The target was mouse B box and SPRY domain-containing protein (Bspry).

Target sequence: SPLLTQLWAASVLGSLSGVEEVLIDERTVSPLLHLSEDRRTLTFIAKKSKVCSDEPERFDHWPNALAATAFQTGLHAWIVNVKHSCAYKVGVASDQLPRKGSGNDCRLGHNAFSWVFSRYDQEFCFSHNGYHEPLPLLRCPAQLGMLLDLQAGELVFYEPASGTVLHIHRASFPQVLFPVFAVADQLISIVRGPLAT

Starting nanobody: EVQLVESGGGVVQPGGSLRLSCAASGFTFSSYAMYWYRQAAGIERELIASIYSGGSTNYVDSVKGRFTISRDNSENTMYLQMNSLRAEDTGLYYCASRDIYEGWTLEYDYDYWGQGTLVTVSS

The two are predicted to dock like this:
Amino acid sequence: SPLLTQLWAASVLGSLSGVEEVLIDERTVSPLLHLSEDRRTLTFIAKKSKVCSDEPERFDHWPNALAATAFQTGLHAWIVNVKHSCAYKVGVASDQLPRKGSGNDCRLGHNAFSWVFSRYDQEFCFSHNGYHEPLPLLRCPAQLGMLLDLQAGELVFYEPASGTVLHIHRASFPQVLFPVFAVADQLISIVRGPLAT
Amino acid sequence: EVQLVESGGGVVQPGGSLRLSCAASGFTFSSYAMYWYRQAAGIERELIASIYSGGSTNYVDSVKGRFTISRDNSENTMYLQMNSLRAEDTGLYYCASRDIYEGWTLEYDYDYWGQGTLVTVSS
């Protein structure tokens, strides 16, 4: 029910003290991406950077990155500006998500360790464990909000400007989850959250 | 074998217009995303526009509203219409193609690049 979904979202968002500050962990950033100095903007680059440090945590094939902060309990929200990209994925990943190789184990949404909202061209999906649910959006969102309720086992994707819920996924999540990102066209940017909760 | 050949570059006054073409062969053009990059002297190549097979387009802010990317799948050709040209638009313009599906499924993501066509905006 769209009305019930909107009422639920307004109630949950109204109970939040604020949107969290999420920063990207530079040690995880794929060599296909450039990370801004403020650690909020991932820009897709044409060639793999040869100056990237060799980190165990770094994705080496897919254009992925993780946030520095993990979530273990409670209710968390963050927003990504996606208006500049026609090819991206955003969501959450387990700390067990493999970092190396070209296989589906590292490819967001194609494994049991990642849960993502994705765009490619004019197509939108929610993906987890190789299951891809098409999302028939009427227009491309400029911003995507994520709301993670680890106690209730819910991951919500919403449009911040309207409060419209785009997708709700219910699951028994693993104990440790990181915000996760991928971009393959232009850039995406984490929207700055308030400094106080 | 994949080939990308740019044309249409030249010398133009500020405020002028140019239309670049990228003729493609050696792959199923209609299925691939296509890209325009530019490179000014002493600077890394920058992605300035993209066009997807399903019709999505994207632009870097510095060219938005002035440049228009398009494609003609029957001619295997991508275009860049450049209006209101400025001195900072001077550079080599490259077309590129990548095998990007949702896709990022192929173990070899390699860039196909043209040779470039020079655009000079002289005051």

All structures and binding outcomes here were computed predictions, and none was measured experimentally.

## Variant 1

The starting nanobody, the first template, received I to Y at position 100, L to T at position 106 and Y to F at position 110, all in CDR3. The set was predicted to be neutral. Tyrosine lay against target Y120 just as isoleucine had, so the larger ring found no new partner. T106 gave up a faint contact with target H61, and F110 only grazed target A46.

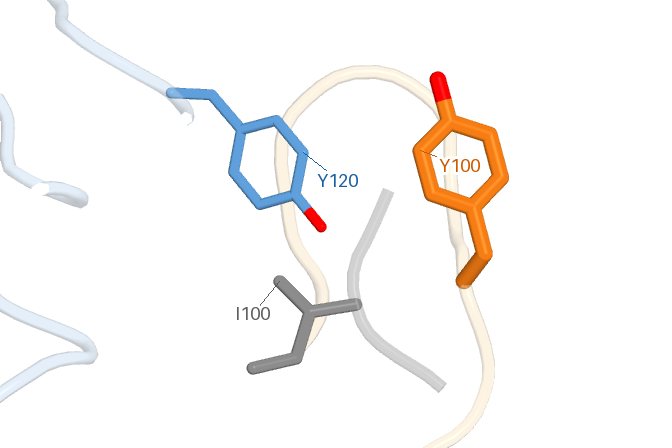
I to Y at position 100 beside target Y120, with the old side chain gray, the new one orange and the target blue. These views use one predicted model apiece and draw its polar contacts as dashes; the discussion ignores those that don't recur across predictions.

## Variant 2

E to R at position 102, L to T at position 106 and Y to F at position 110 made no appreciable predicted difference. Reversing the charge traded a salt bridge with target R107 for one with target E123, possibly an even exchange. The backbone hydrogen bond to target R107 passed from binder position 102 to T106, while binder S56 lost its bond to target R119.

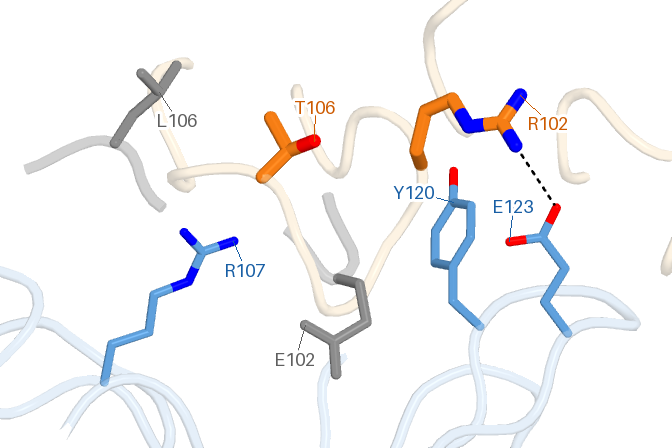
E to R at position 102 and L to T at position 106, with target R107, Y120 and E123.

## Variant 3

Y to S at position 35, in CDR1, joined L to T at position 106 and Y to F at position 110, with a neutral prediction. Binder positions 35 and 110 had no lasting contact before or after, and T106 merely brushed target H61 and W62. Binder R98 gained a hydrogen bond to the backbone of target A184, but binder S50 and N58 lost theirs to target D185 and H84.

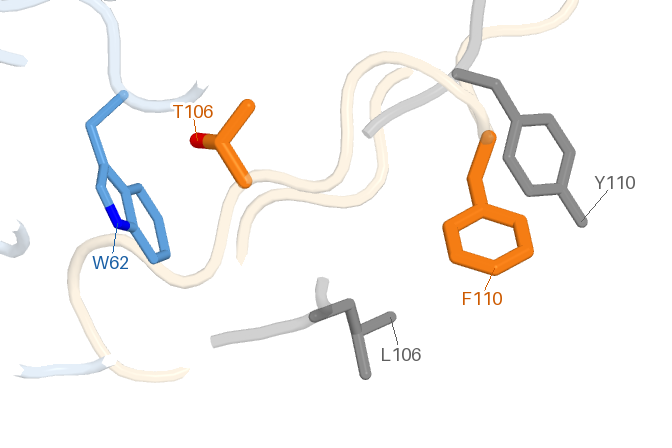
L to T at position 106 and Y to F at position 110, with target W62.

## Variant 4

T to S at position 105 with Y to F at position 110 was predicted to be beneficial, and this variant became the template. The contacts did not explain the gain. Neither new residue engaged the target steadily, and the light touch of T105 on target R107 disappeared, as did the contacts of binder S56 with target R119 and binder N58 with target Q186.

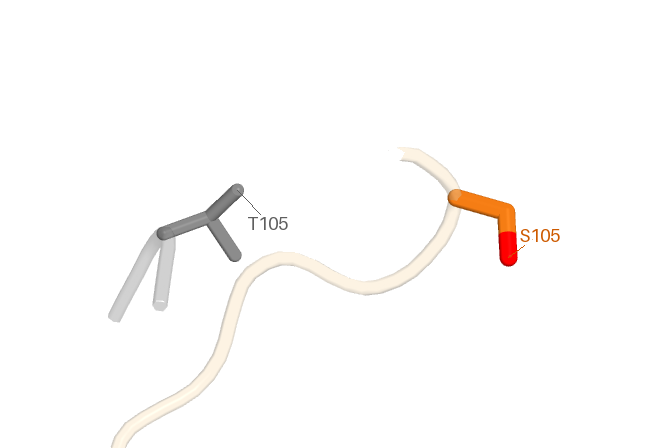
T to S at position 105, with no target residue near enough to draw.

## Variant 5

The prediction for S to T at position 105, E to D at position 107 and D to S at position 109 was neutral. Threonine again grazed target R107, while the other two positions stayed out of steady contact. Framework R45 came close to target K47, a pairing of like charges.

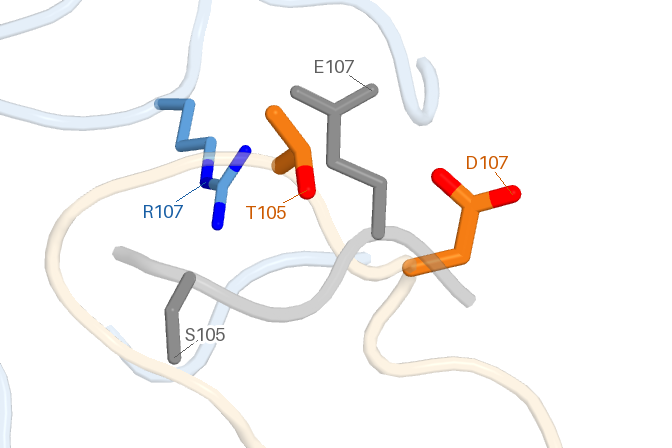
S to T at position 105 and E to D at position 107, with target R107.

## Variant 6

I to F at position 100, S to T at position 105 and L to T at position 106 were together predicted to be strongly deleterious. None of these positions had held a steady contact in the template. F100 now rested on target W62 and P63, and T106 brushed target R107. These added contacts left the decline unexplained.

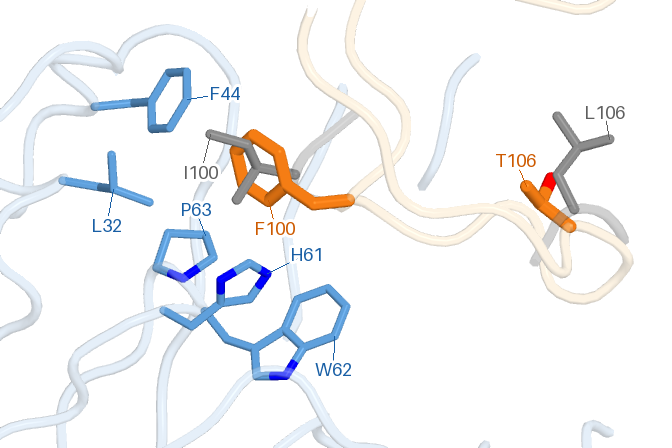
I to F at position 100 and L to T at position 106, with target L32, F44, H61, W62 and P63.

## Variant 7

Pairing S to T at position 105 with L to F at position 106 was predicted to be neutral. Where the old residues had no lasting partners, T105 hydrogen-bonded to target R107 and F106 settled against target P63, A87, Y88, K89 and A184. This largely nonpolar patch seemed to accept a ring, but the extra contact brought no advantage, and the template was kept.

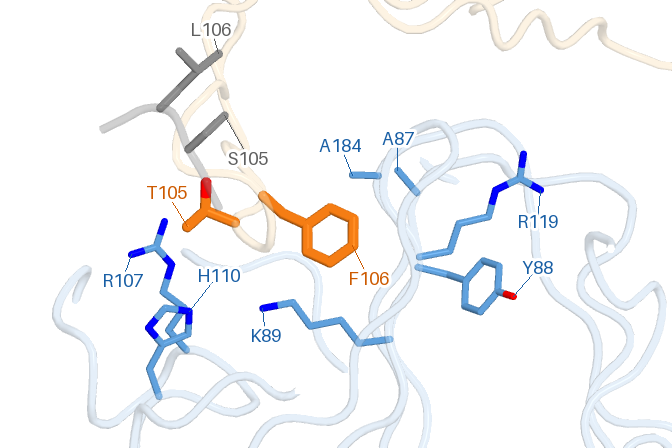
L to F at position 106 and S to T at position 105, with target A87, Y88, K89, R107 and A184.

## Variant 8

S to H at position 50, Y to T at position 52 and R to L at position 98 gave a strongly deleterious prediction. The nanobody could no longer be placed reliably. In the template, S50 and Y52 of CDR2 had both hydrogen-bonded to target D185, the Y52 ring had lain against target C86, Y120 and D121, and R98 had leaned on target F44. Disrupting the CDR2 anchor was a plausible cause, although no substitution was tested alone.

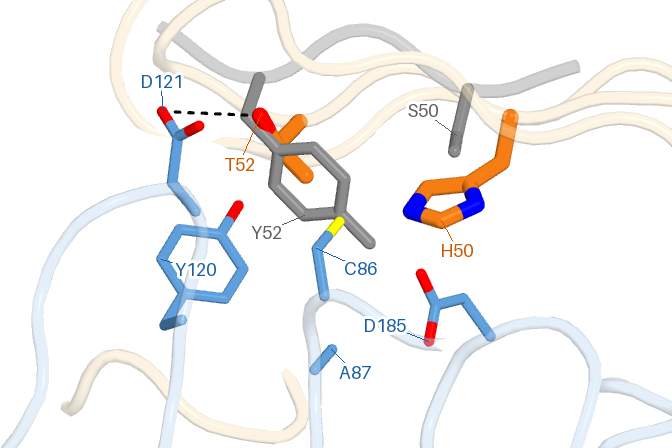
Y to T at position 52 and S to H at position 50, with target C86, A87, Y120, D121 and D185.

## Variant 9

R to Y at position 98, S to T at position 105 and L to T at position 106 were predicted to be beneficial and were carried into the template. Y98 touched target F44 more lightly than arginine had, but the other two positions, previously idle, joined the interface. T105 sat against target W62, while T106 met target L32 and hydrogen-bonded to both the backbone and side chain of target H61. Both threonines had also been in variant 6, so their value probably depended on the surrounding loop.

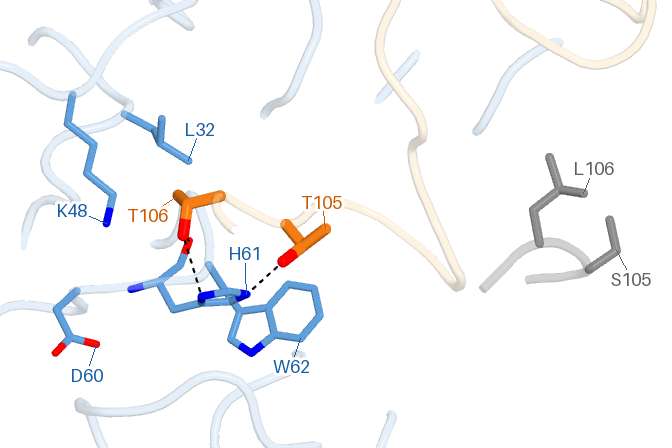
L to T at position 106 and S to T at position 105, with target L32, K48, D60, H61 and W62.

## Variant 10

Y to R at position 98 plus E to K at position 102 was predicted to be highly deleterious. Arginine restored fuller contact with target F44. Lysine, however, forfeited the salt bridge to target R107 and only skimmed target Y120, finding no replacement acid as R102 had in variant 2, which may have contributed. Framework L47 also lost its backbone hydrogen bond to target Q186.

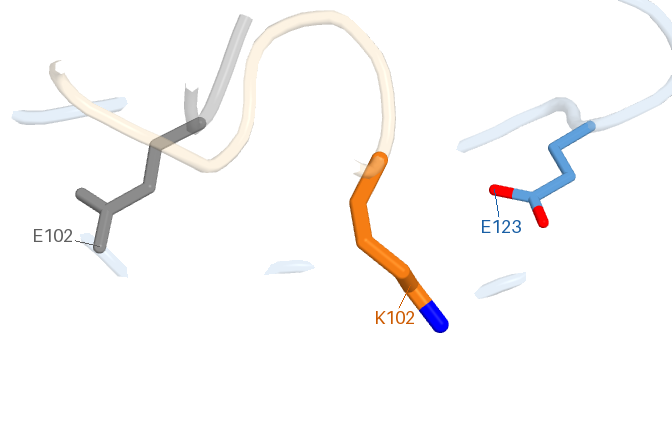
E to K at position 102, with target E123.

## Variant 11

Combining Y to R at position 98 with D to S at position 99 was deleterious in the prediction. In place of tyrosine's light touch on target F44, R98 hydrogen-bonded to the backbone of target A46. Position 99 had no steady partner either way. The backbone of binder G103 gained a bond to target R107, but that of binder L47 again lost target Q186.

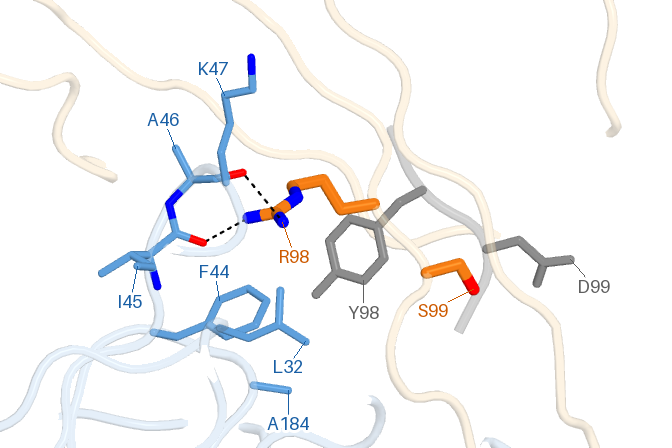
Y to R at position 98 and D to S at position 99, with target F44, I45, A46 and K47.

## Variant 12

Y to R at position 98 with D to G at position 99 was predicted to be probably deleterious. R98 engaged more than tyrosine had, lying on target F44 and A46 and bonding to the backbone of target I45 and A46, while position 99 remained uninvolved. The bond from binder L47 to target Q186 vanished here too, suggesting that arginine's local gains came at a cost elsewhere.

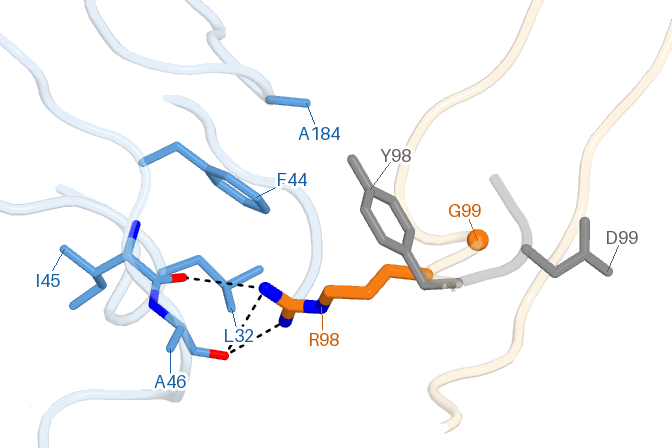
Y to R at position 98 and D to G at position 99, with target L32, F44, I45, A46 and A184.

## Variant 13

For D to I at position 99 and T to F at position 106, the predicted effect was strongly deleterious. I99, like the aspartate, had no lasting contact. F106 abandoned threonine's hydrogen bonds with target H61 for the patch around target A87, Y88, K89 and A184, which binder W104 had occupied in the template. The pose shifted, and despite some new contacts, binder L47 and S56 lost hydrogen bonds to target Q186 and D121. The two rings may have competed for one site.

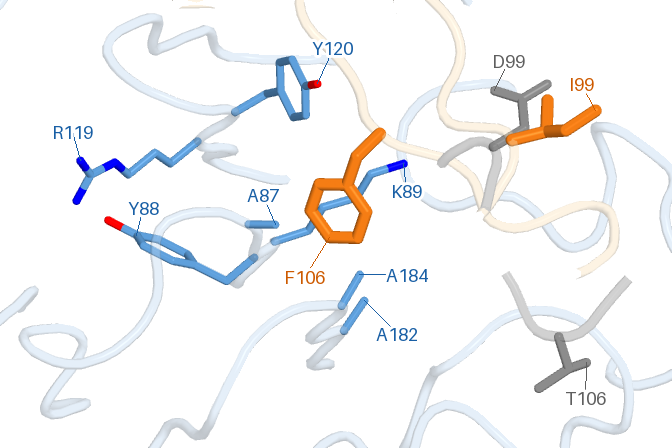
T to F at position 106 and D to I at position 99, with target A87, Y88, K89, A182 and A184.

## Variant 14

Y to R at position 98 alongside E to P at position 107 was predicted to be severely deleterious. No dependable pose emerged, so there were no new contacts to read. Binder E107 had rested against target H61, and proline may have removed that support or constrained the loop, but its effect could not be separated from arginine's.

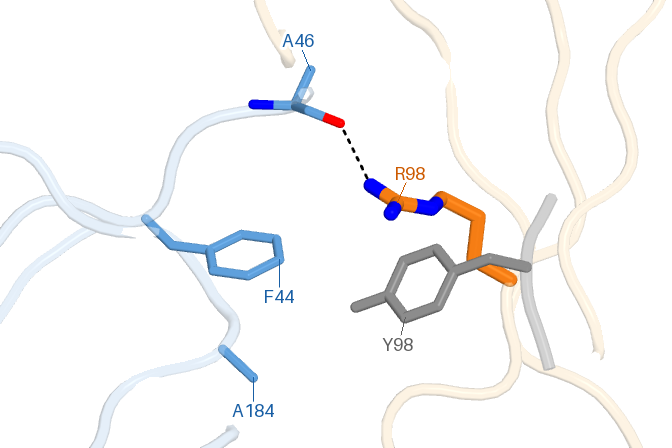
Y to R at position 98, with target F44, A46 and A184.

## Variant 15

This variant combined Y to K at position 101, W to Y at position 104, T to D at position 105 and T to W at position 106. It was predicted to be beneficial and became the template.

The pose shifted. W106 left threonine's partners, target L32 and H61, and covered target A87, Y88, K89, Y120, A182 and A184, largely the former site of binder W104. Y104 moved to target E123, C125 and P134, perhaps avoiding the competition suspected in variant 13.

Charges also paired up. K101 formed a salt bridge with target E123, whereas tyrosine had only grazed target R107. D105 exchanged contact with target W62 for salt bridges to target K89 and R107 and a hydrogen bond to target H110. Binder E107 also paired with target R107. No single substitution could be credited.

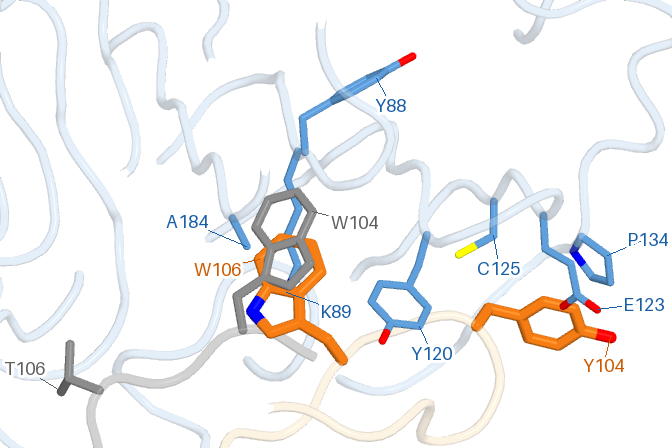
T to W at position 106 and W to Y at position 104, with target Y88, K89, Y120, E123, C125, P134 and A184.

## Final design

Variant 15 was the best overall, with a confidently modelled interface and a large predicted improvement over the start. It carried F110 from variant 4, Y98 from variant 9, and its own K101, Y104, D105 and W106.

Final sequence: EVQLVESGGGVVQPGGSLRLSCAASGFTFSSYAMYWYRQAAGIERELIASIYSGGSTNYVDSVKGRFTISRDNSENTMYLQMNSLRAEDTGLYYCASYDIKEGYDWEYDFDYWGQGTLVTVSS

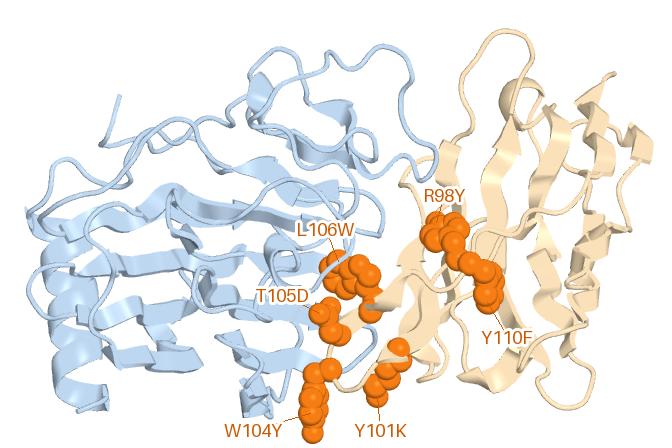
The final complex, with the target pale blue, the binder pale orange and side chains that differ from the start as orange spheres.

## What the predictions favored

The predictions favored keeping the CDR2 anchor: an aromatic hydrogen-bond donor at binder position 52, with small polar S50, S56 and N58 around target D121 and D185. The backbone bond from framework L47 to target Q186 accompanied the best designs, as did tyrosine at binder position 98, beside target F44 and A46.

In CDR3, they favored one large aromatic residue on the target patch around A87, Y88 and A184, finally W106, with Y104 on a separate surface and Y108 against target L32, F44 and W62. Acidic side chains at binder positions 102, 105 and 107 suited the basic region of target K89 and R107, and a basic one at 101 suited target E123.

The changes to avoid, each seen only in combination, were replacing binder S50 and Y52, restoring arginine at 98, phenylalanine at 100, lysine at 102 and proline at 107. Phenylalanine at 106 with W104 still in place was at best neutral, a reminder that added contacts alone did not ensure better predicted binding.